Student: The target is an HTH LysR-type domain-containing protein from Mycobacterium kansasii, possibly just one domain of it: MPLSSRMPELASFEIFLAIAQTGSLGGAARELGLTQQAVSKRLAAMEAQVGVTLAARTTRGSQLTPAGVVVAEWAARLLDVASEVDAGLGALRKEGRERIKVVASQTIAEQLMPHWLLSLQDAARRRGDSAPR

The starting binder is this nanobody: QVQLVESGGGLVQAGGSLRLSCTASGRDFSELNMAWFRQAPGKERDRVSAILRGGRSTWYHDSVKGRFTISRDNAKNTVYLQMNSLKPEDTAVYYCAAKSSVQIAHPEYLDYWGQGTQVTVSS

Modelled complex:
């Protein structure tokens, strides 16, 4: 079943979780590098999209409504998984770069190596010294 | 019920380091969101750092960003605060606190508190 159009984007959940964690719209804005007006606008849009009020202003900042507490818990779970995926994708990109680097180093060494240097490279091919200069 | 016990406080010279630990006894540590608060004499209790139960979402007060690191080890039921480059302004009683929901920004929201550990940073 596809997600409904009432489901907010991950960016909206990020902003809302920042409000919950900092306790204020200003605190969330600072954490995310946004203006307080932008954070307020995104919160209002998210509330309209989901159909319930999630936070209210107080003299101390922002307080979550009972619905806001539930949504913040969901936001934390969603962002935890999303962060894991993002880190995993980064690791896949690094793995690809490291494998390409090793292959290029071996090819260059074999193509450019005179006979005497190949025996030196074999002795130096212990871990951590797999390529000459 | 959950009981929280802090350790690792003490006296240290400015520029030094301390590592605070907070061990939870009881069930459900992995379900708890954890925070460190501090209170200097005559001041209100302020949140220093927080870590959600998933371990990936962390928060730091601006005055400690880059110097303090929060972490958790669910196998040991322990949350840590590594405090580096300490300043005399960091002198306070440090409290570990916990709640099962993510609403942990203000002291009134927290369900469980440790008794506190003194950190004193001399100049």

How does it sit on the target?

Tutor: The predictions give it no dependable position, so its contacts can't be trusted. All structures and binding effects here are computed from a model, and none is measured. Residues are numbered sequentially along each chain, without an antibody numbering scheme.

Student: The first step combines G54A and S57A in the binder's CDR2 with S101T in CDR3. What happens?

Tutor: Predicted affinity falls. These are small changes among small side chains, and the binder still finds no settled position, so contacts can't explain the drop.

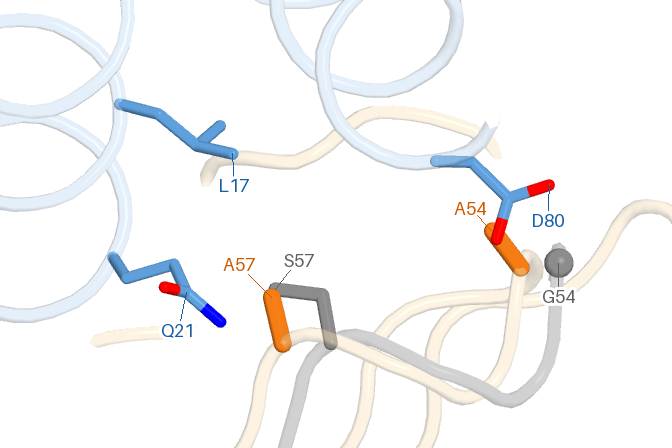
S57A and G54A with target residues L17, Q21 and D80; in close-ups the old side chain is gray, the new one orange and the target's residues blue. Only one of the repeated predictions is pictured each time, with dashes for its possible hydrogen bonds; some don't hold up in repeat predictions, and the text doesn't count them.

Student: What about S101H with E108W, both in CDR3?

Tutor: That scores below the starting design. It adds rings and removes a negative charge, but the placement stays uncertain and neither substitution can be singled out.

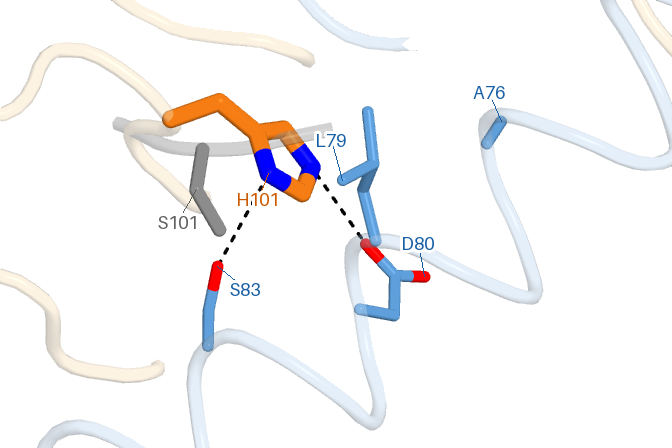
S101H with target residues A76, L79, D80 and S83, the old binder laid onto the new pose.

Student: And L52H in CDR2?

Tutor: The modelled interaction gets weaker. A hydrophobic side chain becomes a more polar ring, though without a reliable pose the cause is unclear.

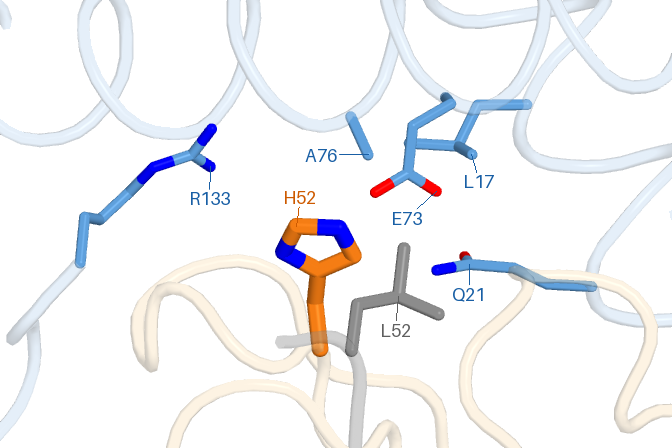
L52H with target residues L17, Q21, E73, A76 and R133.

Student: What does Y109G in CDR3 do?

Tutor: Predicted binding is essentially unchanged. Removing a whole aromatic side chain makes little difference to a binder that remains unplaced.

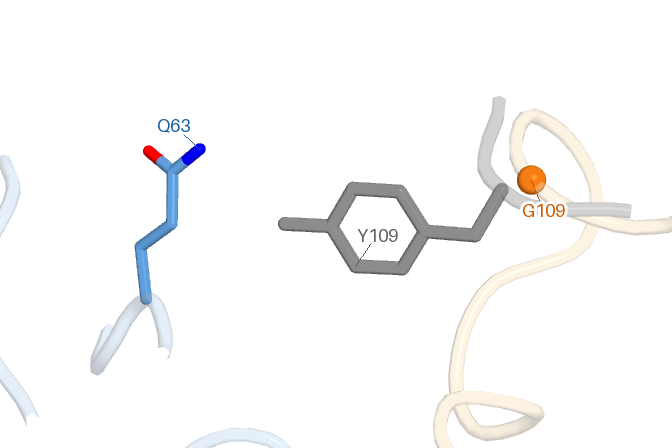
Y109G with target residue Q63.

Student: How about S101Y on its own?

Tutor: It is a poorer predicted binder. The larger side chain brings no definite pose, and the starting design remains the current lead.

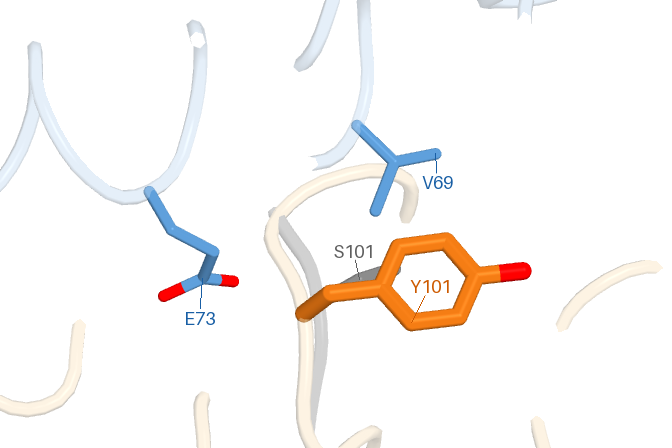
S101Y with target residues V69 and E73, the old binder laid onto the new pose.

Student: And S57R in CDR2?

Tutor: Predicted affinity rises, and this becomes the current lead. The binder now has a credible pose, with R57 forming a salt bridge to the target's E14, lying against L79 and hydrogen bonding to S83. Arginine probably suits this helical surface because its long stem can cover a hydrophobic residue while its charged tip reaches polar partners.

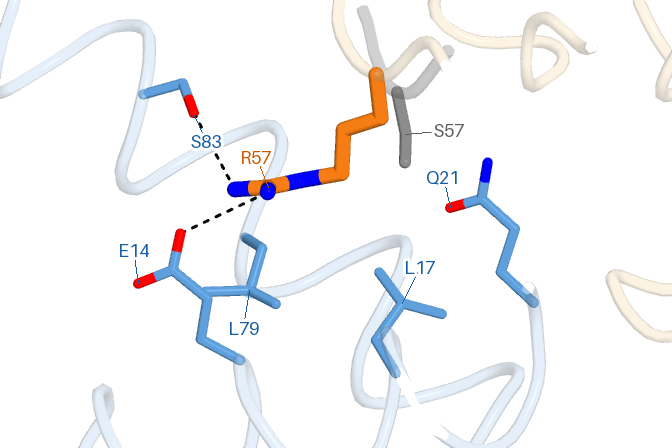
S57R with target residues E14, L17, Q21, L79 and S83.

Student: What comes of W59Y, also in CDR2?

Tutor: The modelled interaction gets stronger, so it is carried forward. Tryptophan only grazes the target's Q21, T22 and E31, whereas tyrosine rests against Q21 and E31. The binder's R47 and V102 backbone gain hydrogen bonds to target Q21, and its K65 pairs with target E31. Its Q103 and A105 lose their packing with target L64 and T22, respectively. The smaller ring may let the surrounding surface settle closer.

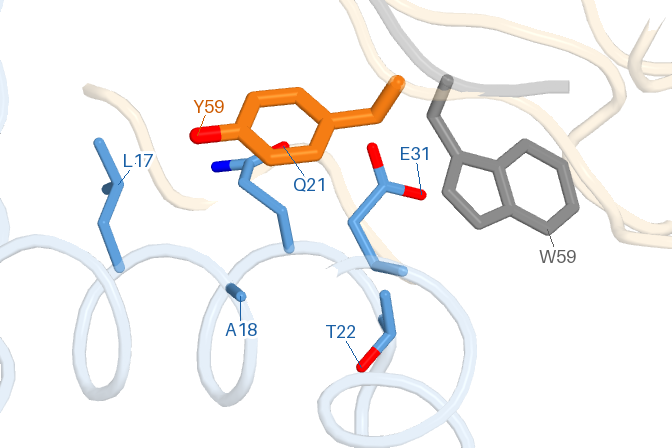
W59Y with target residues L17, A18, Q21, T22 and E31.

Student: Next is G54N in CDR2 with H106A in CDR3.

Tutor: Predicted binding is reduced. N54 packs and hydrogen bonds with the target's D80, which glycine hardly reaches, while A106 gives up histidine's faint contact with target G23. Salt bridges also vanish, from binder R56 to target D80 and from binder E108 to target R60. Those losses may outweigh the new hydrogen bond, though I can't assign the drop to either substitution.

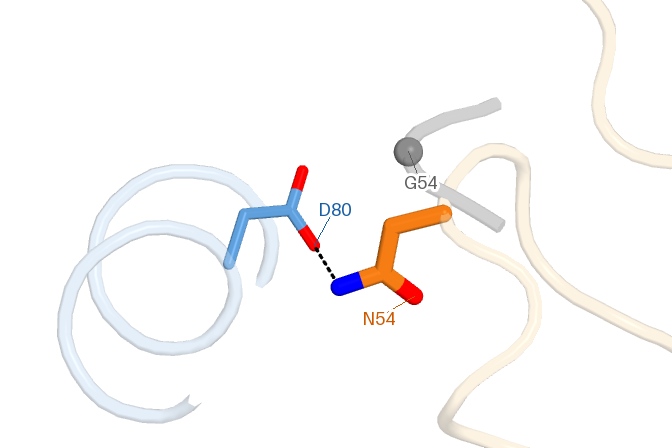
G54N with target residue D80.

Student: And S101T with Y109F in CDR3?

Tutor: That scores about level with the current lead, which stays. Threonine's extra methyl group gives fuller contact with the target's E73, while phenylalanine loses tyrosine's slight touch on target Q63. Both effects may be minor, or they may cancel.

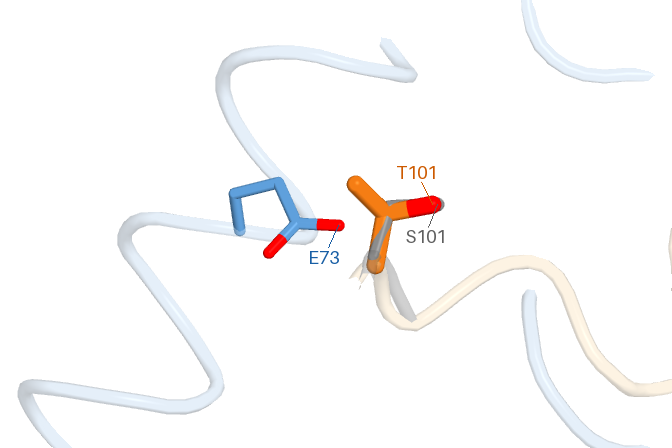
S101T with target residue E73.

Student: What about Q103Y and H106W in the same loop?

Tutor: The pair makes a better predicted binder and is kept. Q103 lies against the target's V69; Y103 covers A20 and L64 as well and hydrogen bonds to the L64 backbone. H106 merely brushes target G23, whereas W106 spreads across G23, R60 and Q63. Binder V102 also meets target A76, although the salt bridge from binder R56 to target D80 is lost. The broad rings plausibly bury more surface, but their separate contributions are unknown.

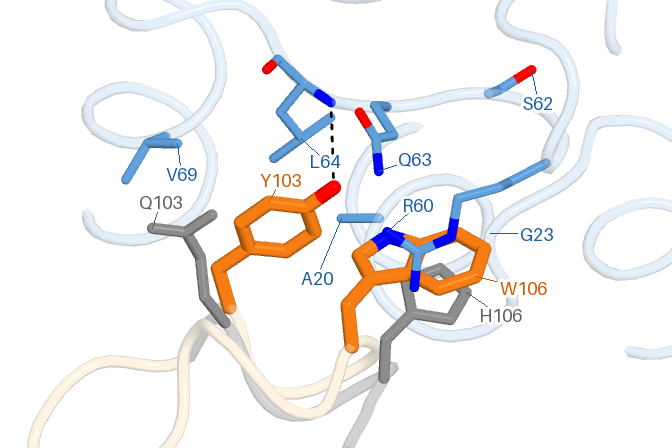
Q103Y and H106W with target residues A20, G23, R60, S62, Q63, L64 and V69.

Student: How does Y59S in CDR2 fare with A105T in CDR3?

Tutor: Predicted affinity holds about steady, so neither is adopted. Serine loses most of tyrosine's contact with the target's Q21, and position 105 trades packing against Q21 for a hydrogen bond to the target's A20 backbone. The binder's R57 gains target L17 but loses its bridge to E14, its Y109 engages target Q63 as its W106 lets go, and its R47 stops hydrogen bonding to target Q21. Gains and losses seem to balance.

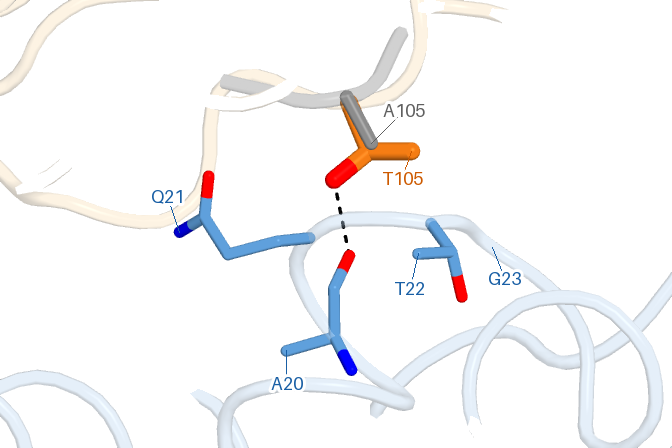
A105T with target residues A20, Q21, T22 and G23.

Student: And I104M alone, in CDR3?

Tutor: Predicted binding is about the same, and the current lead stands. Either side chain only skims the target's Q21. Elsewhere, binder Y59 reaches target A18, the binder's Y60 backbone bonds to target E31, and its K65 bonds to the target's R30 backbone, while its A105 slips off target Q21. The rearrangement brings no clear net benefit.

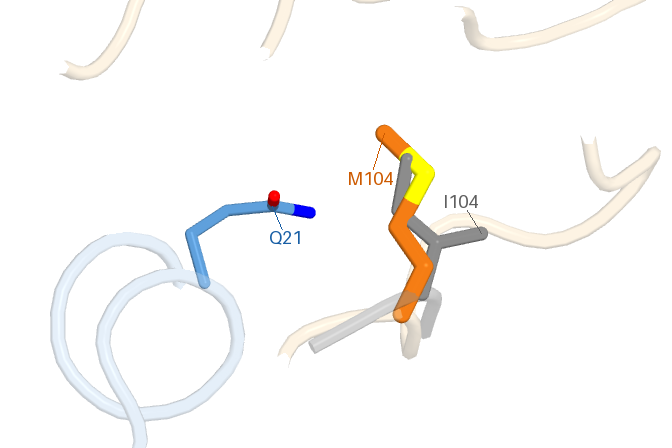
I104M with target residue Q21.

Student: What happens with R53K and Y59N in CDR2?

Tutor: The variant scores below the current lead. R53 makes a salt bridge with the target's E73, which lysine scarcely reaches despite carrying the same charge. N59 lies against target E31 instead of Q21, and the hydrogen bonds from binder R47 and V102 to Q21 disappear. New contacts from binder L52, Y60 and V102 to target Q21, E31 and L17, respectively, apparently don't compensate. Since serine at 59 was tolerated alongside A105T, I suspect the lost salt bridge matters, but nothing isolates it.

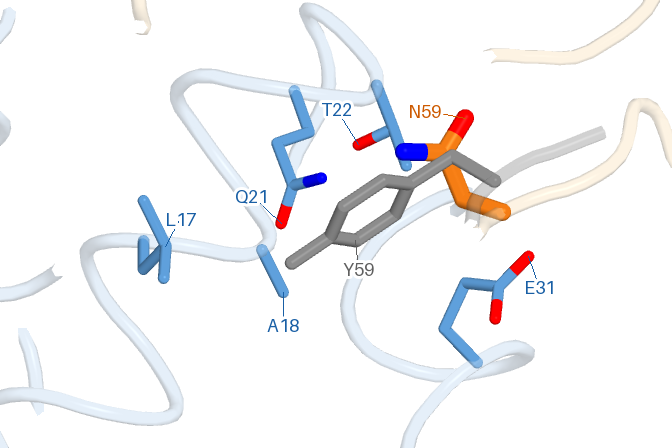
Y59N with target residues L17, A18, Q21, T22 and E31.

Student: What about S100T, I104M and A105P together in CDR3?

Tutor: Predicted binding is improved, making this the current lead. The direct contacts hardly explain why. Positions 100 and 104 still just graze the target's E73 and Q21, and proline replaces alanine's packing against Q21 with light contact along target A20 to G23. Elsewhere, binder R47 and Y59 gain packing with target Q21 and A18, respectively, and binder R56 regains its bridge to target D80. Proline may stiffen the loop in a useful shape, but that is an inference; I104M alone made no clear difference.

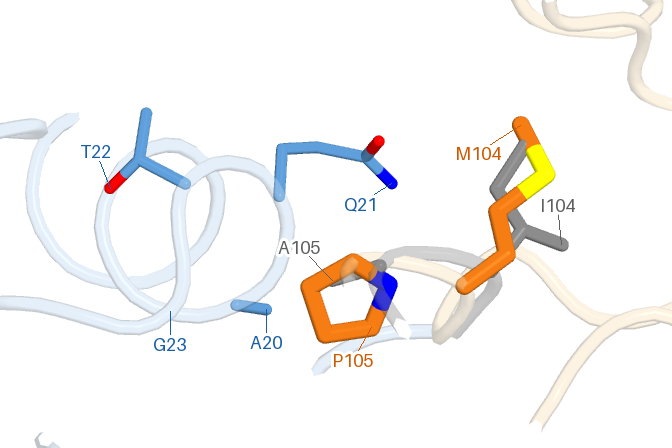
A105P and I104M with target residues A20, Q21, T22 and G23.

Student: And Y59S in CDR2 with V102A and E108V in CDR3?

Tutor: Predicted affinity falls sharply, and the binder no longer holds a reliable pose. In the current lead, Y59 rests on the target's A18, Q21 and E31. V102 nestles against target A72, E73 and A76, its backbone hydrogen bonding to Q21 and E73, and E108 pairs with target R60. The substitutions strip away a ring, hydrophobic bulk and a charge at once. Y59S was tolerated in another combination, which casts suspicion on the other two without settling it.

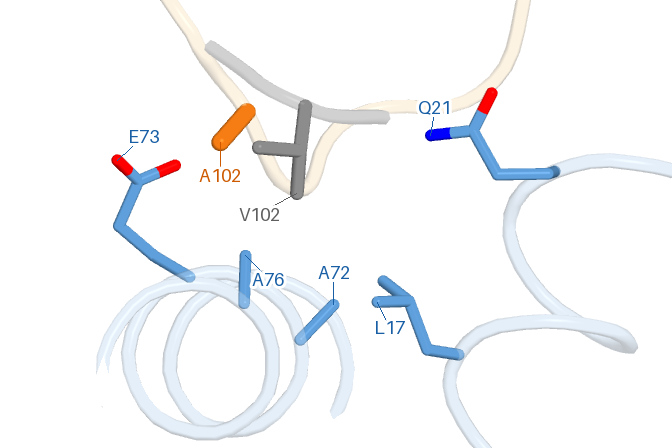
V102A with target residues L17, Q21, A72, E73 and A76, the variant laid onto the earlier design's pose.

Student: Which design comes out best overall?

Tutor: The one carrying S57R, W59Y, S100T, Q103Y, I104M, A105P and H106W. It is a far better predicted binder than the start, with a confidently modelled interface: QVQLVESGGGLVQAGGSLRLSCTASGRDFSELNMAWFRQAPGKERDRVSAILRGGRRTYYHDSVKGRFTISRDNAKNTVYLQMNSLKPEDTAVYYCAAKTSVYMPWPEYLDYWGQGTQVTVSS

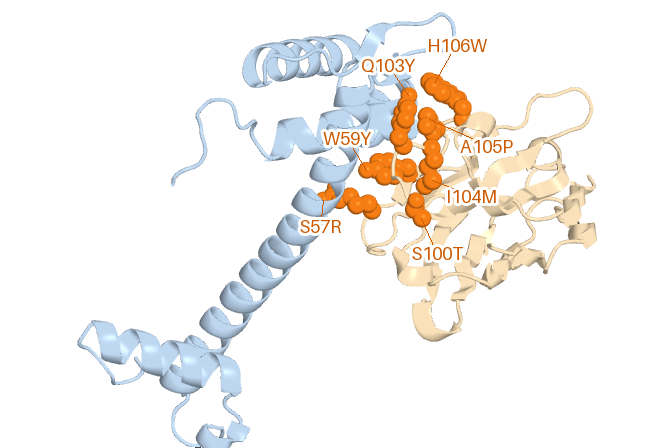
The whole final complex, with the target pale blue, the binder pale orange and the side chains that differ from the start as orange spheres.

Student: So what does this target want from a binder?

Tutor: The predictions favor arginines in CDR2 facing the target's acidic helical residues: R57 at E14, R53 at E73, and R56 at D80 and E84. R57 has the clearest support, since it establishes the pose as a single substitution. At binder position 59, they favor tyrosine over tryptophan, lying against target A18, Q21 and E31.

In CDR3, they favor valine at 102 against target A72, E73 and A76, and large aromatics at 103 and 106, covering the target's L64 and V69 patch and its G23, R60 and Q63 patch. Binder E108 supplies a negative charge for target R60, and binder Y109 hydrogen bonds to target Q63. The framework takes part too, with R47 at target Q21, D62 at target R30, and K65 and the Y60 backbone at target E31.

The predictions discourage combinations that trim these anchoring side chains or disturb their salt bridges, even through a swap as mild as arginine to lysine. They also caution against judging a substitution by one new contact, because losses elsewhere on the interface can offset it.